# An antibody Fv against a Bacillales DUF6508 protein

The binder covered a largely helical surface of a DUF6508 domain-containing protein from Bacillales, where aromatic and aliphatic side chains lay among charged residues and short loops. All structures and binding outcomes described here were computed predictions, and none was measured.

Target sequence: MEFRKALTETRFLIVFNWLDWLNEHEIYKDTGKDIITPIRNADMDTLRKLMTSYIRGDRFNEGLFIAVMKNGTVEAILKRVKELQG

Starting antibody, heavy-chain and light-chain variable domains: VH: EVQLVQSGAEVKKPGASVKVSCKASGYISKVYFLSWVRQAPGQRLEWMGYINSWIDKIKYNEKFTGRVTITRDTSASTAYMELSSLRSEDTAVYYCARRIPVYKDDEDYLREYWGQGTLVTVSS VL: DIQMTQSPSSLSASVGDRVTITCRASQDIYDRLNWYQQKPGKAPKLLLYYADNLESGVPSRFSGSGSGTDYTLTISSLQPEDFATYFCQQDHGGSITFGGGTKVEIK

Here is the predicted structure of the unmutated complex.
């Protein structure tokens, strides 16, 4: 909950059709594929879209966000965000 | 529209296994959550586990861990639930349910579709 | 496990009556509470999700309220087709628990 508040307060999350985006960009779905490498090369817009997708999708199954926190996906996103800000 | 069709009723003996299928047809989002739920006669619904299609993760109700296996064949749009070491108290109707988010006008809506149910009878 | 206690277990009402069904969770579930209708021999049908959001195609006489541990399903004017068993269901924390159900019988 507090992590979600931080995302809102920094305006990191964006308004867009996250479902269409995920269906069109299968490389960012963790279906047994390596999504860490694409994240390491992603631009800021892609990172914001991906994080938005996890936050919105978690409303339909709360285990989603916990899983992407535990498997290192969120950490990779944050690391890349830090790289792009520096 | 999305439809979920389950395999037919089964009669099993104690100690056997049963594998129930759940085939989806119609528009199939690649982002969905599929649950397996059962209902014994006169009892409440009992969750067995789910698949998160997005991260290809399966979570089981601890009461069934060790006896239940949930799998899927994405090319056939079919999920499976296998329950082993059957007992008479496993007699129930088994359902699959697919939960799909829908986006419209910056709002997220839930749509949920249920299979017709599969009666599994365990008797000696 | 989060326990869901549902009351009453059954009730009888007339067409046009206001019907209220309650669910209590053993801990805060942060509005992650769904309501289902089930008729004999049929799969459950989702009525409301996230405490008070009406599912597509569900009549507006159904509404939900509550927060924290206490949630309510209300049918503002009972219709003949509403006799059924109603279940609440929570999905907080990645697990799923159902209430025991409320059988609504029409007098």
């Amino acid at each position: 909950m507090e992590f979600r508040k931080a995302l809102t307060e920094t305006r990191f999350l964006i308004v867009f059709n996250w479902l269409d985006w995920l269906n069109e960009h299968e490389i960012y779905k963790d279906t047994g594929k390596d999504i860490i490498t694409p994240i390491r090369n992603a631009d800021m817009d892609t990172l914001r879209k991906l994080m938005t997708s996890y936050i919105r999708g978690d409303r339909f199954n709360e285990g989603l966000f916990i899983a992407v926190m535990k498997n290192g996906t969120v950490e990779a996103i944050l690391k890349r965000v830090k790289e792009l800000q520096g | 529209e999305v439809q979920l069709v389950q395999s037919g009723a089964e009669v099993k003996k104690p100690g056997a296994s049963v594998k129930v299928s759940c085939k989806a047809s119609g528009y199939i989002s690649k982002v969905y959550f599929l649950s397996w739920v059962r209902q014994a006669p006169g009892q409440r619904l009992e969750w067995m586990g789910y698949i998160n299609s997005w991260i290809d993760k399966i979570k089981y109700n601890e009461k069934f861990t060790g006896r239940v296996t949930i799998t899927r064949d994405t090319s056939a749009s079919t999920a499976y639930m296998e329950l082993s070491s059957l007992r008479s108290e496993d007699t129930a109707v088994y359902y699959c349910a697919r939960r799909i988010p829908v986006y419209k006008d910056d709002e997220d809506y839930l749509r949920e579709y249920w299979g017709q149910g599969t009666l599994v009878t365990v008797s000696s | 496990d989060i326990q869901m206690t549902q009351s009453p277990s059954s009730l009888s009402a007339s067409v046009g009556d206001r019907v209220t069904i309650t669910c209590r969770a053993s801990q805060d579930i942060y509005d992650r509470l769904n309501w289902y209708q089930q008729k004999p021999g049929k799969a459950p049908k989702l009525l409301l999700y996230y405490a008070d959001n009406l599912e597509s195609g569900v009549p507006s006489r159904f509404s939900g309220s509550g927060s924290g541990t206490d949630y309510t399903l209300t049918i503002s004017s009972l219709q003949p087709e509403d006799f059924a068993t109603y279940f609440c269901q929570q999905d907080h924390g990645g697990s799923i628990t159902f209430g025991g159900g409320t059988k609504v019988e029409i007098k």

Residues are numbered sequentially along each chain, without an antibody numbering scheme. At the start, heavy-chain CDR-H3 lay across target Trp18, Leu19, Arg56 and Phe60, CDR-H2 covered target Leu22, Tyr54 and Leu64, and light-chain loops met target Asp58, Arg59 and Glu62. Each candidate was made from the running best and compared with it.

## Around target Trp18, Phe60 and Asn61

The first candidate modeled had valine in place of heavy-chain Ile55, serine in place of heavy-chain Asp108 and aspartate in place of light-chain Gly93, and predicted binding appeared about unchanged. Ser108 kept the hydrogen bond to target Trp18 but gave up the salt bridge to target Arg56. Val55 only grazed the target, and Asp93 lost the backbone hydrogen bond to target Glu62. The contacts did not explain why these losses cost so little. The starting design remained the running best.

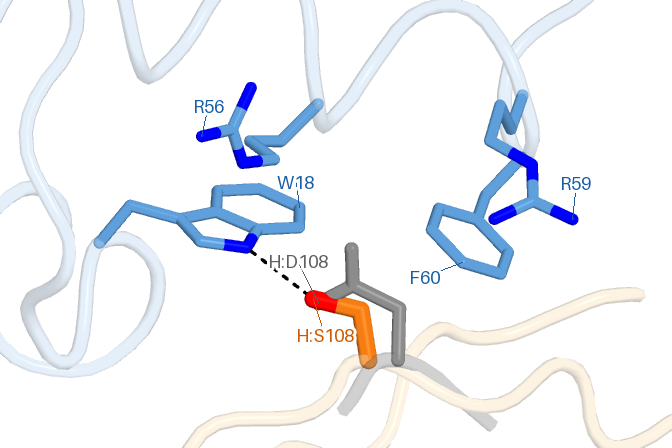
Serine (orange) in place of heavy-chain Asp108 (gray), with target Trp18, Arg56, Arg59 and Phe60 in blue. In every panel, a dashed line is a polar contact in that particular model; the description keeps to bonds found in a majority of the models.

When the heavy chain was given arginine in place of Phe33, aspartate in place of Asn52 and leucine in place of Lys57, binding was predicted to go up. Arg33, in CDR-H1, stayed against target Asn61 but left target Phe60. Asp52 and Leu57 made only glancing contacts, while heavy-chain Ile55 gained packing on target Val68. Arginine may have suited the polar surroundings of Asn61, though no single mutation could be credited. All three were carried forward.

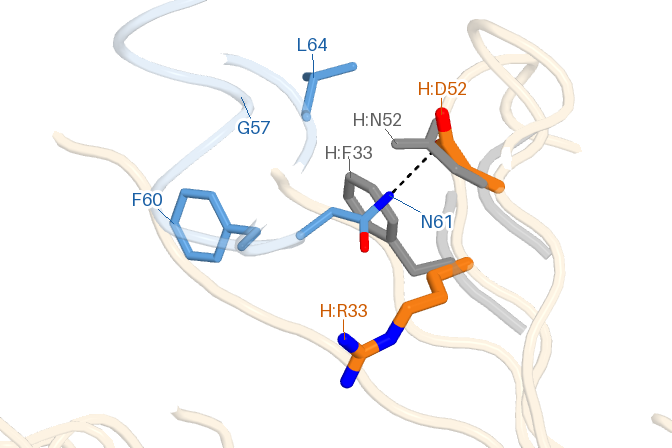
Arginine in place of heavy-chain Phe33 and aspartate in place of heavy-chain Asn52, with target Gly57, Phe60, Asn61 and Leu64.

With threonine in place of heavy-chain Pro101, predicted binding improved. Both residues packed against target Trp18, Leu19 and Phe60. Nearby, heavy-chain Arg99 gained a hydrogen bond to the backbone of Phe60, and light-chain Tyr49 reached its side chain, although light-chain Tyr50 let go of target Arg59. Removing the proline ring may have let CDR-H3 settle more comfortably. This candidate became the running best.

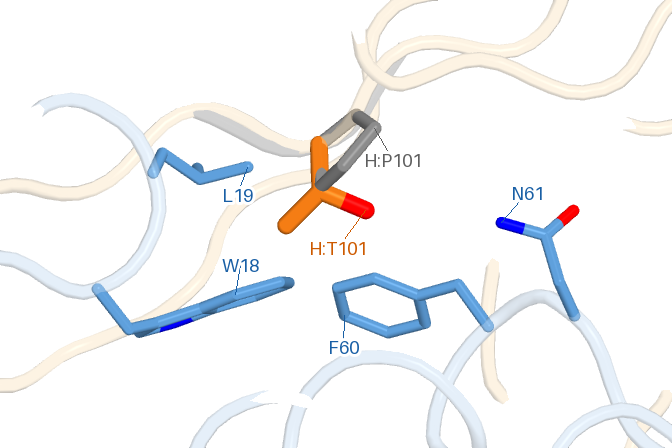
Threonine in place of heavy-chain Pro101, with target Trp18, Leu19, Phe60 and Asn61.

Next came tryptophan in place of heavy-chain Tyr103, which appeared to leave modeled binding unaffected. The larger ring reached target Val15 and Arg56 but lost target Leu19 and the hydrogen bond to the target Phe16 backbone. Heavy-chain Asp106 also lost its bonds to Arg56. New packing plausibly offset the lost polar contacts, and tyrosine stayed.

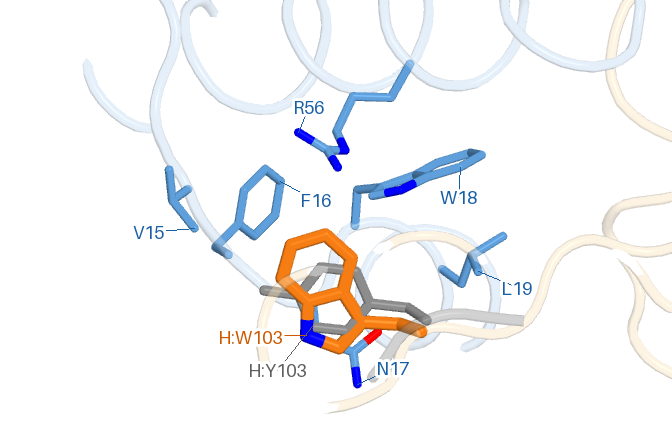
Tryptophan in place of heavy-chain Tyr103, with target Val15, Phe16, Asn17, Trp18, Leu19 and Arg56.

## CDR-H2 and the target's Leu64 helix

Once the heavy chain carried serine in place of Trp54, leucine in place of Asp56 and asparagine in place of Asp108, binding was expected to drop sharply. Trp54 had packed against a broad patch including target Trp18, Leu22, Tyr54 and Leu64, whereas serine made only a backbone hydrogen bond to target Asp30. Leu56 added contacts along that target loop, but neither Asn108 nor heavy-chain Asp106 formed a salt bridge to target Arg56. Losing the large ring was a likely cause, though untested alone.

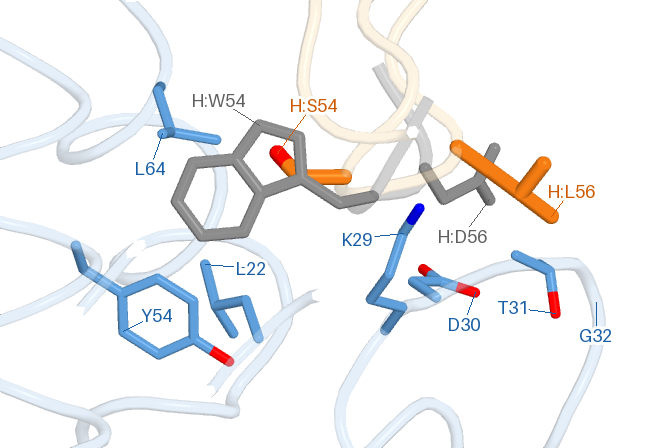
Serine in place of heavy-chain Trp54 and leucine in place of heavy-chain Asp56, with target Leu22, Lys29, Asp30, Thr31, Tyr54 and Leu64.

With leucine in place of Arg33, glutamate in place of Ile55 and lysine in place of Asp106, all heavy-chain mutations, predicted binding weakened greatly. Leu33 could not supply the hydrogen bonds that arginine made to the backbone of target Asn61 and Glu62 in the running best. Glu55 traded target Val68 for target Lys29 and Thr31, and Lys106 replaced a salt-bridge partner of target Arg56 with a like charge. Any of these could have contributed.

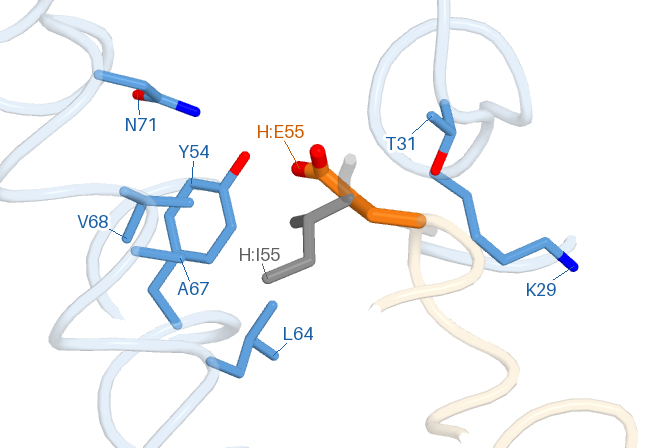
Glutamate in place of heavy-chain Ile55, with target Lys29, Thr31, Tyr54, Leu64, Ala67 and Val68.

Leucine in place of heavy-chain Ile55 was modeled alone, and it appeared to impair binding. Leucine still packed on target Leu64 and Val68, and the only loss was between neighboring heavy-chain Trp54 and target Gly57. The contacts explained little, but the site may have preferred a hydrophobic side chain that branched close to the backbone.

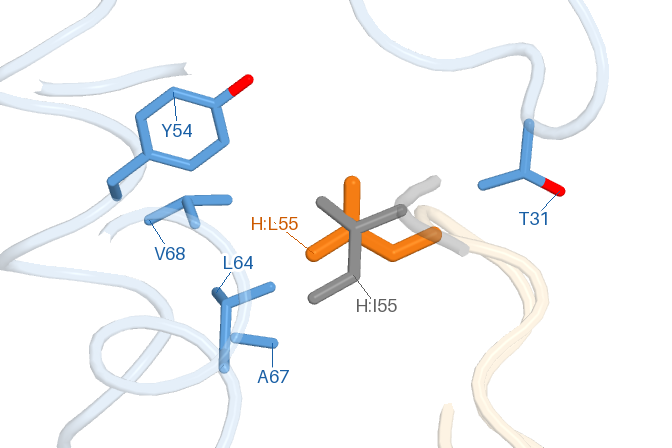
Leucine in place of heavy-chain Ile55, with target Thr31, Tyr54, Leu64, Ala67 and Val68.

## The target's Arg56 to Glu62 stretch and its neighbors

When leucine was put in place of heavy-chain Tyr109, leucine in place of light-chain Arg32 and phenylalanine in place of light-chain Tyr50, binding was predicted to go down. Arg32 had formed a salt bridge with target Glu62 and a hydrogen bond to the target Arg59 backbone, neither of which leucine could make. Phe50 packed on target Arg59 and Phe60, and position 109 stayed peripheral. Heavy-chain Arg33 also lost its hydrogen bonds, so weaker polar contact around Glu62 was a plausible explanation.

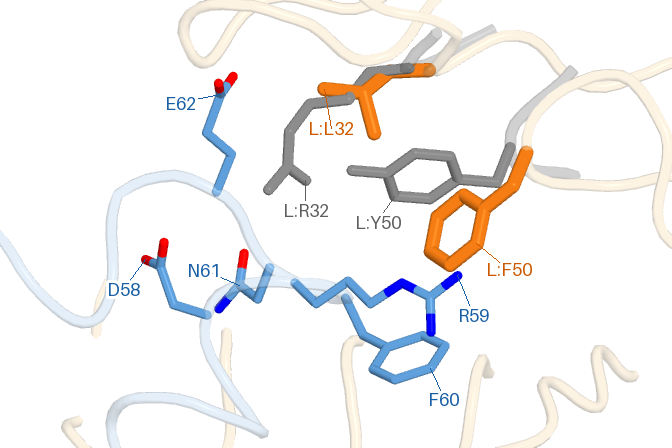
Leucine in place of light-chain Arg32 and phenylalanine in place of light-chain Tyr50, with target Asp58, Arg59, Phe60, Asn61 and Glu62.

With heavy-chain mutations putting threonine in place of Ile55, proline in place of Asp106 and phenylalanine in place of Leu110, predicted binding weakened. The more polar Thr55 kept target Leu64 but lost target Val68, and Pro106 gave up both bonds to target Arg56. Phe110 met target Phe60 as leucine had. A new salt bridge from heavy-chain Glu107 to target Arg59 apparently did not compensate.

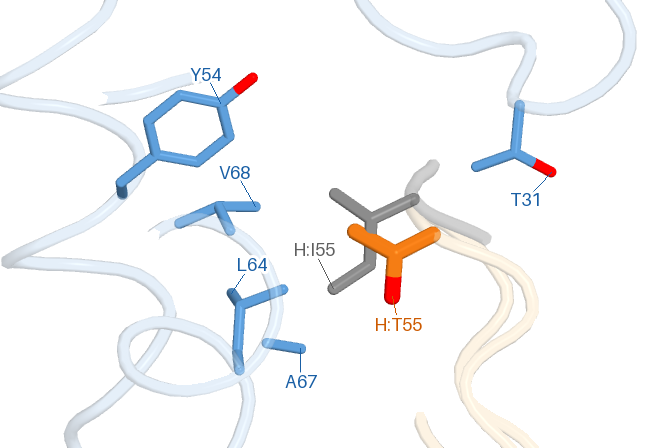
Threonine in place of heavy-chain Ile55, with target Thr31, Tyr54, Leu64, Ala67 and Val68.

Another heavy-chain candidate had tyrosine in place of Arg33, histidine in place of Tyr50 and isoleucine in place of Leu57, and it appeared to impair modeled binding. Tyr33 only brushed target Phe60 and Asn61, without arginine's hydrogen bonds, and heavy-chain Arg99 lost its bond to the Phe60 backbone. His50 had no stable contact, while Ile57 still met target Ala67. The losses suggested that this stretch of target backbone favored well-placed hydrogen-bond donors.

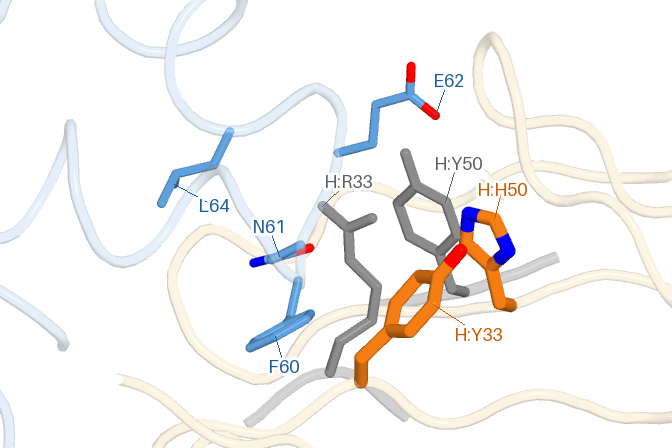
Tyrosine in place of heavy-chain Arg33 and histidine in place of heavy-chain Tyr50, with target Phe60, Asn61, Glu62 and Leu64.

With aspartate substituted in place of heavy-chain Glu107, binding was expected to stay flat. Glutamate had only skimmed target Arg56, whereas the shorter acid formed a salt bridge with target Arg59. Such a pair may be worth little if water can reach it. The mutation was not kept.

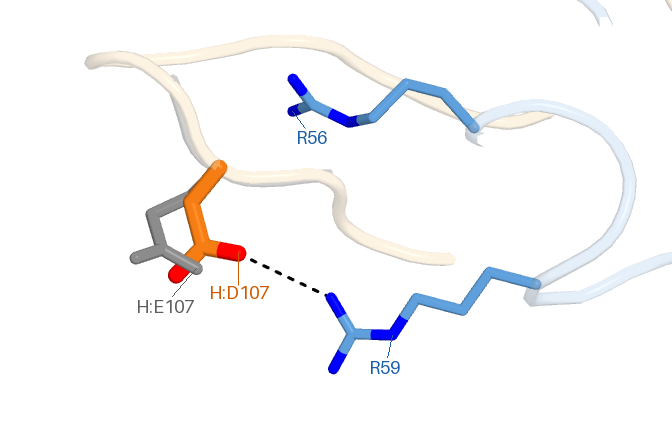
Aspartate in place of heavy-chain Glu107, with target Arg56 and Arg59.

## The central CDR-H3 contacts and the flanking loops

With glycine in place of Asp52, valine in place of Thr101 and proline in place of Asp108 in the heavy chain, predicted binding weakened markedly. Pro108 retained target Phe60 but lost the hydrogen bond to target Trp18 and the salt bridge to target Arg56. Val101 no longer reached target Leu19, and Gly52 had no lasting contact. Glycine and proline could also have reshaped their loops, so the cause remained uncertain.

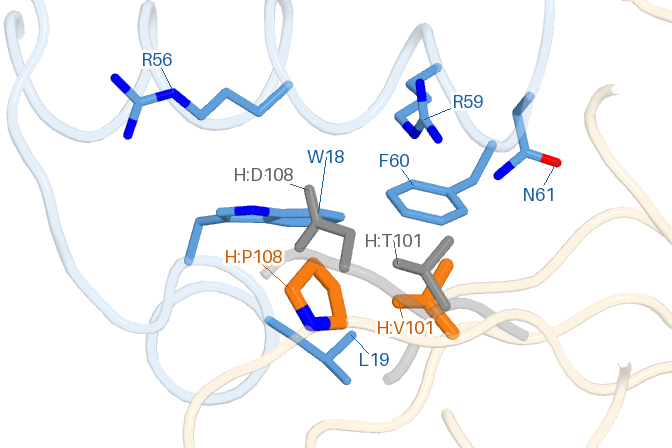
Valine in place of heavy-chain Thr101 and proline in place of heavy-chain Asp108, with target Trp18, Leu19, Arg56, Arg59, Phe60 and Asn61.

Leucine in place of heavy-chain Asp108, modeled by itself, appeared to impair binding severely. The complex could not be placed with confidence, so there were no new contacts to interpret. Leucine could neither hydrogen-bond to target Trp18 nor pair with target Arg56. Since serine had been tolerated in an earlier combination, a small polar group may have mattered more than the charge.

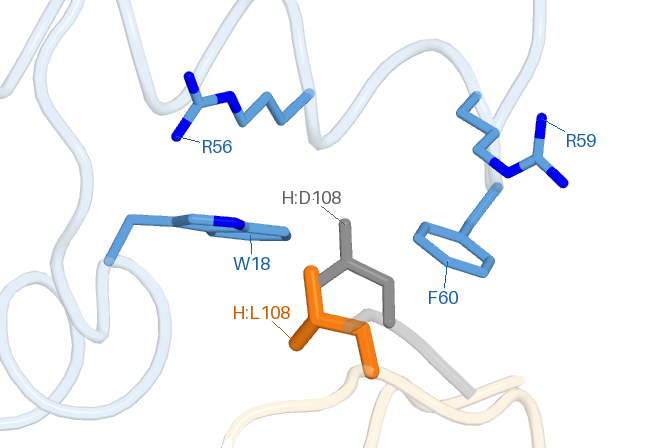
Leucine in place of heavy-chain Asp108, with target Trp18, Arg56, Arg59 and Phe60.

When valine went in place of heavy-chain Ser53, leucine in place of heavy-chain Arg99 and tyrosine in place of light-chain Arg32, binding was predicted to fall steeply. Again no reliable pose emerged. Ser53 had been marginal, but the arginines had bonded to the backbone of target Phe60 and Arg59, and Arg32 had paired with target Glu62. Removing both may have loosened the grip on that stretch.

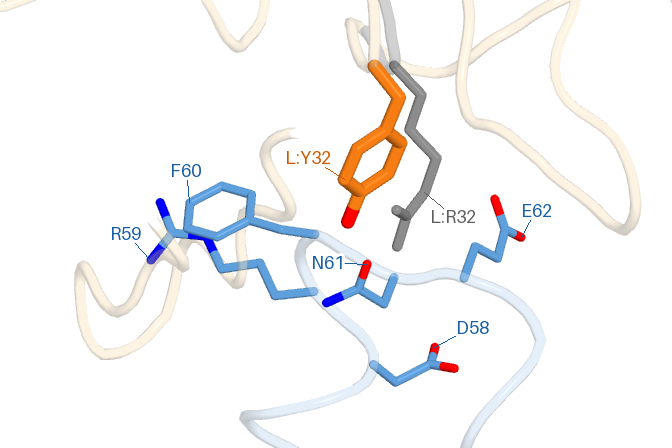
Tyrosine in place of light-chain Arg32, laid onto the earlier design's pose, with target Asp58, Arg59, Phe60, Asn61 and Glu62.

With alanine in place of Val31, alanine in place of Leu57 and serine in place of Tyr103, all in the heavy chain, predicted binding weakened substantially. The alanines lost firm packing, Ala31 on target Leu19 and Leu22 and Ala57 on target Ala67. Ser103 gained a hydrogen bond to target Arg56 but left target Phe16 and Asn17. Shrinking three side chains together probably uncovered too much surface.

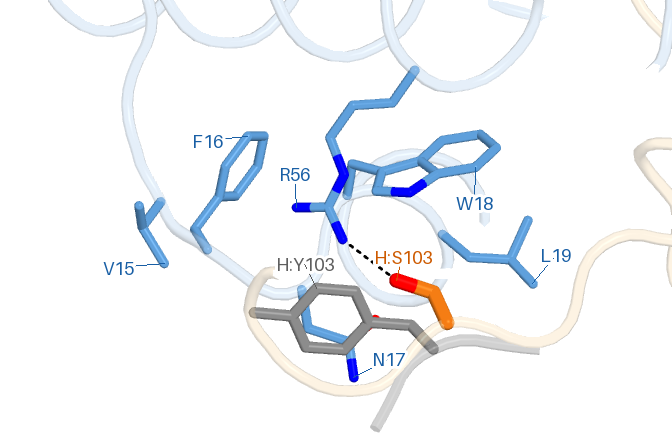
Serine in place of heavy-chain Tyr103, with target Val15, Phe16, Asn17, Trp18, Leu19 and Arg56.

The next model had alanine in place of heavy-chain Thr101, which appeared to impair binding. Alanine still touched target Trp18, Leu19 and Phe60, but heavy-chain Tyr103 lost Leu19 and light-chain Tyr50 lost Phe60. A lone methyl group may have filled this site too loosely.

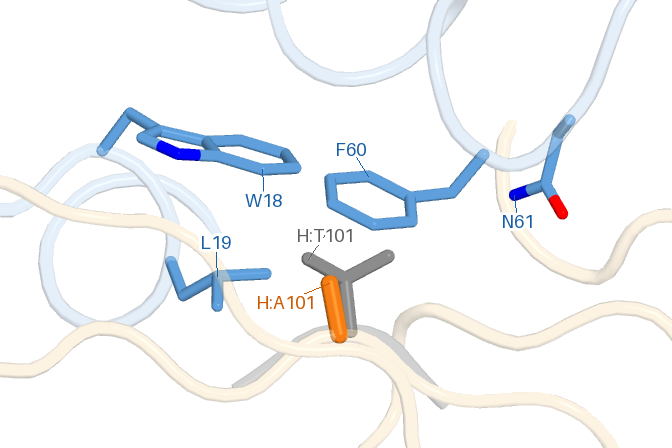
Alanine in place of heavy-chain Thr101, with target Trp18, Leu19, Phe60 and Asn61.

When the binder received phenylalanine in place of heavy-chain Leu57, isoleucine in place of heavy-chain Leu110 and proline in place of light-chain His92, binding was expected to go down. Phe57 and Ile110 kept their respective partners, target Ala67 and Phe60, though heavy-chain Thr101 slipped off Phe60. Pro92 lost the hydrogen bond to target Glu62, as did neighboring light-chain Gly93, which may have accounted for part of the decline.

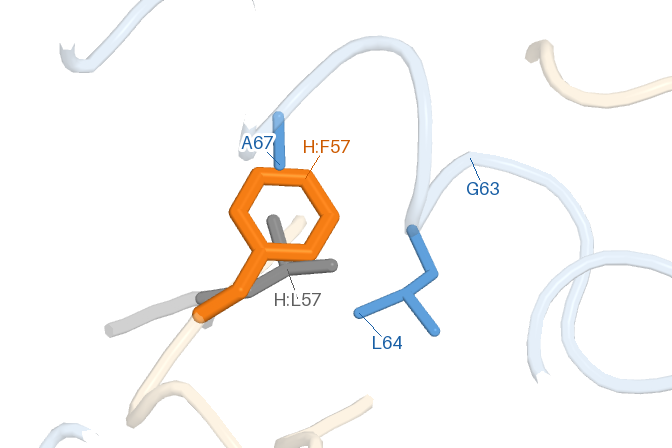
Phenylalanine in place of heavy-chain Leu57, with target Gly63, Leu64 and Ala67.

With valine in place of Ile55, isoleucine in place of Thr101 and methionine in place of Leu110 in the heavy chain, predicted binding improved. All three kept their target partners: Leu64 and Val68 for Val55, Trp18, Leu19 and Phe60 for Ile101, and Phe60 for Met110. Heavy-chain Asp56 gained packing on target Asp30, and light-chain Tyr50 on target Arg59. A snugger hydrophobic fit was plausible, but the contacts singled out no mutation. All three were carried forward.

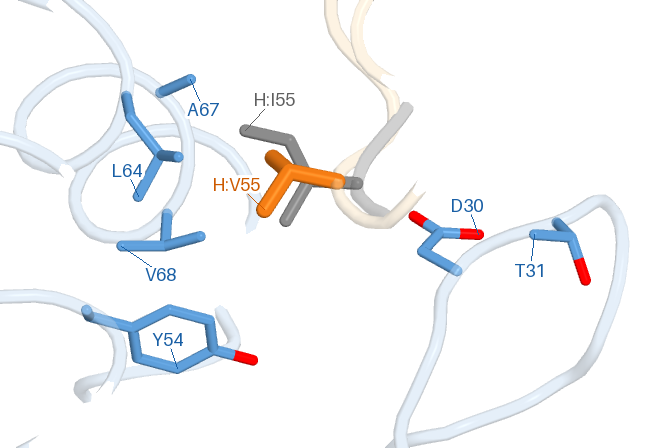
Valine in place of heavy-chain Ile55, with target Asp30, Thr31, Tyr54, Leu64, Ala67 and Val68.

## The interface as a whole

That candidate was the best overall, with far better predicted binding than the start and a moderately confident modeled interface. Its mutations were heavy-chain Arg33, Asp52, Val55, Leu57, Ile101 and Met110.

Final antibody: VH: EVQLVQSGAEVKKPGASVKVSCKASGYISKVYRLSWVRQAPGQRLEWMGYIDSWVDLIKYNEKFTGRVTITRDTSASTAYMELSSLRSEDTAVYYCARRIIVYKDDEDYMREYWGQGTLVTVSS VL: DIQMTQSPSSLSASVGDRVTITCRASQDIYDRLNWYQQKPGKAPKLLLYYADNLESGVPSRFSGSGSGTDYTLTISSLQPEDFATYFCQQDHGGSITFGGGTKVEIK

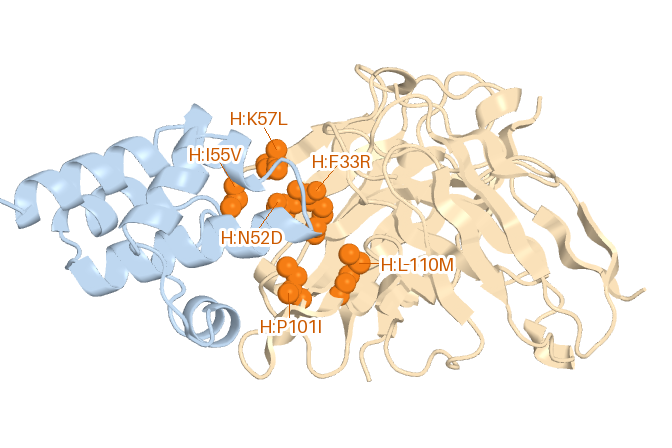
The whole final complex, with the target pale blue, the binder pale orange and side chains that differ from the start as orange spheres.

The predictions favored hydrophobic cover over two target patches. Over Trp18, Leu19 and Phe60, they favored threonine or isoleucine at heavy-chain 101, an aromatic ring at heavy-chain 103, and leucine or methionine at heavy-chain 110. Over Leu22, Tyr54, Leu64 and Val68, they favored heavy-chain Trp54 with isoleucine or valine beside it at 55.

Around these patches, the favored designs offered polar partners. Heavy-chain Asp108 met target Trp18 and, with heavy-chain Asp106, target Arg56. Heavy-chain Arg33 and Arg99 and light-chain Arg32 bonded to the target backbone from Asp58 to Glu62, while light-chain Arg32 and His92 engaged the Glu62 residue by a salt bridge and a hydrogen bond.

Single mutations argued against leucine at heavy-chain 55 or 108 and against alanine or proline at heavy-chain 101. Less directly, combined mutations argued against shrinking the heavy-chain aromatics at 54 and 103 or removing the arginines that held the target's backbone.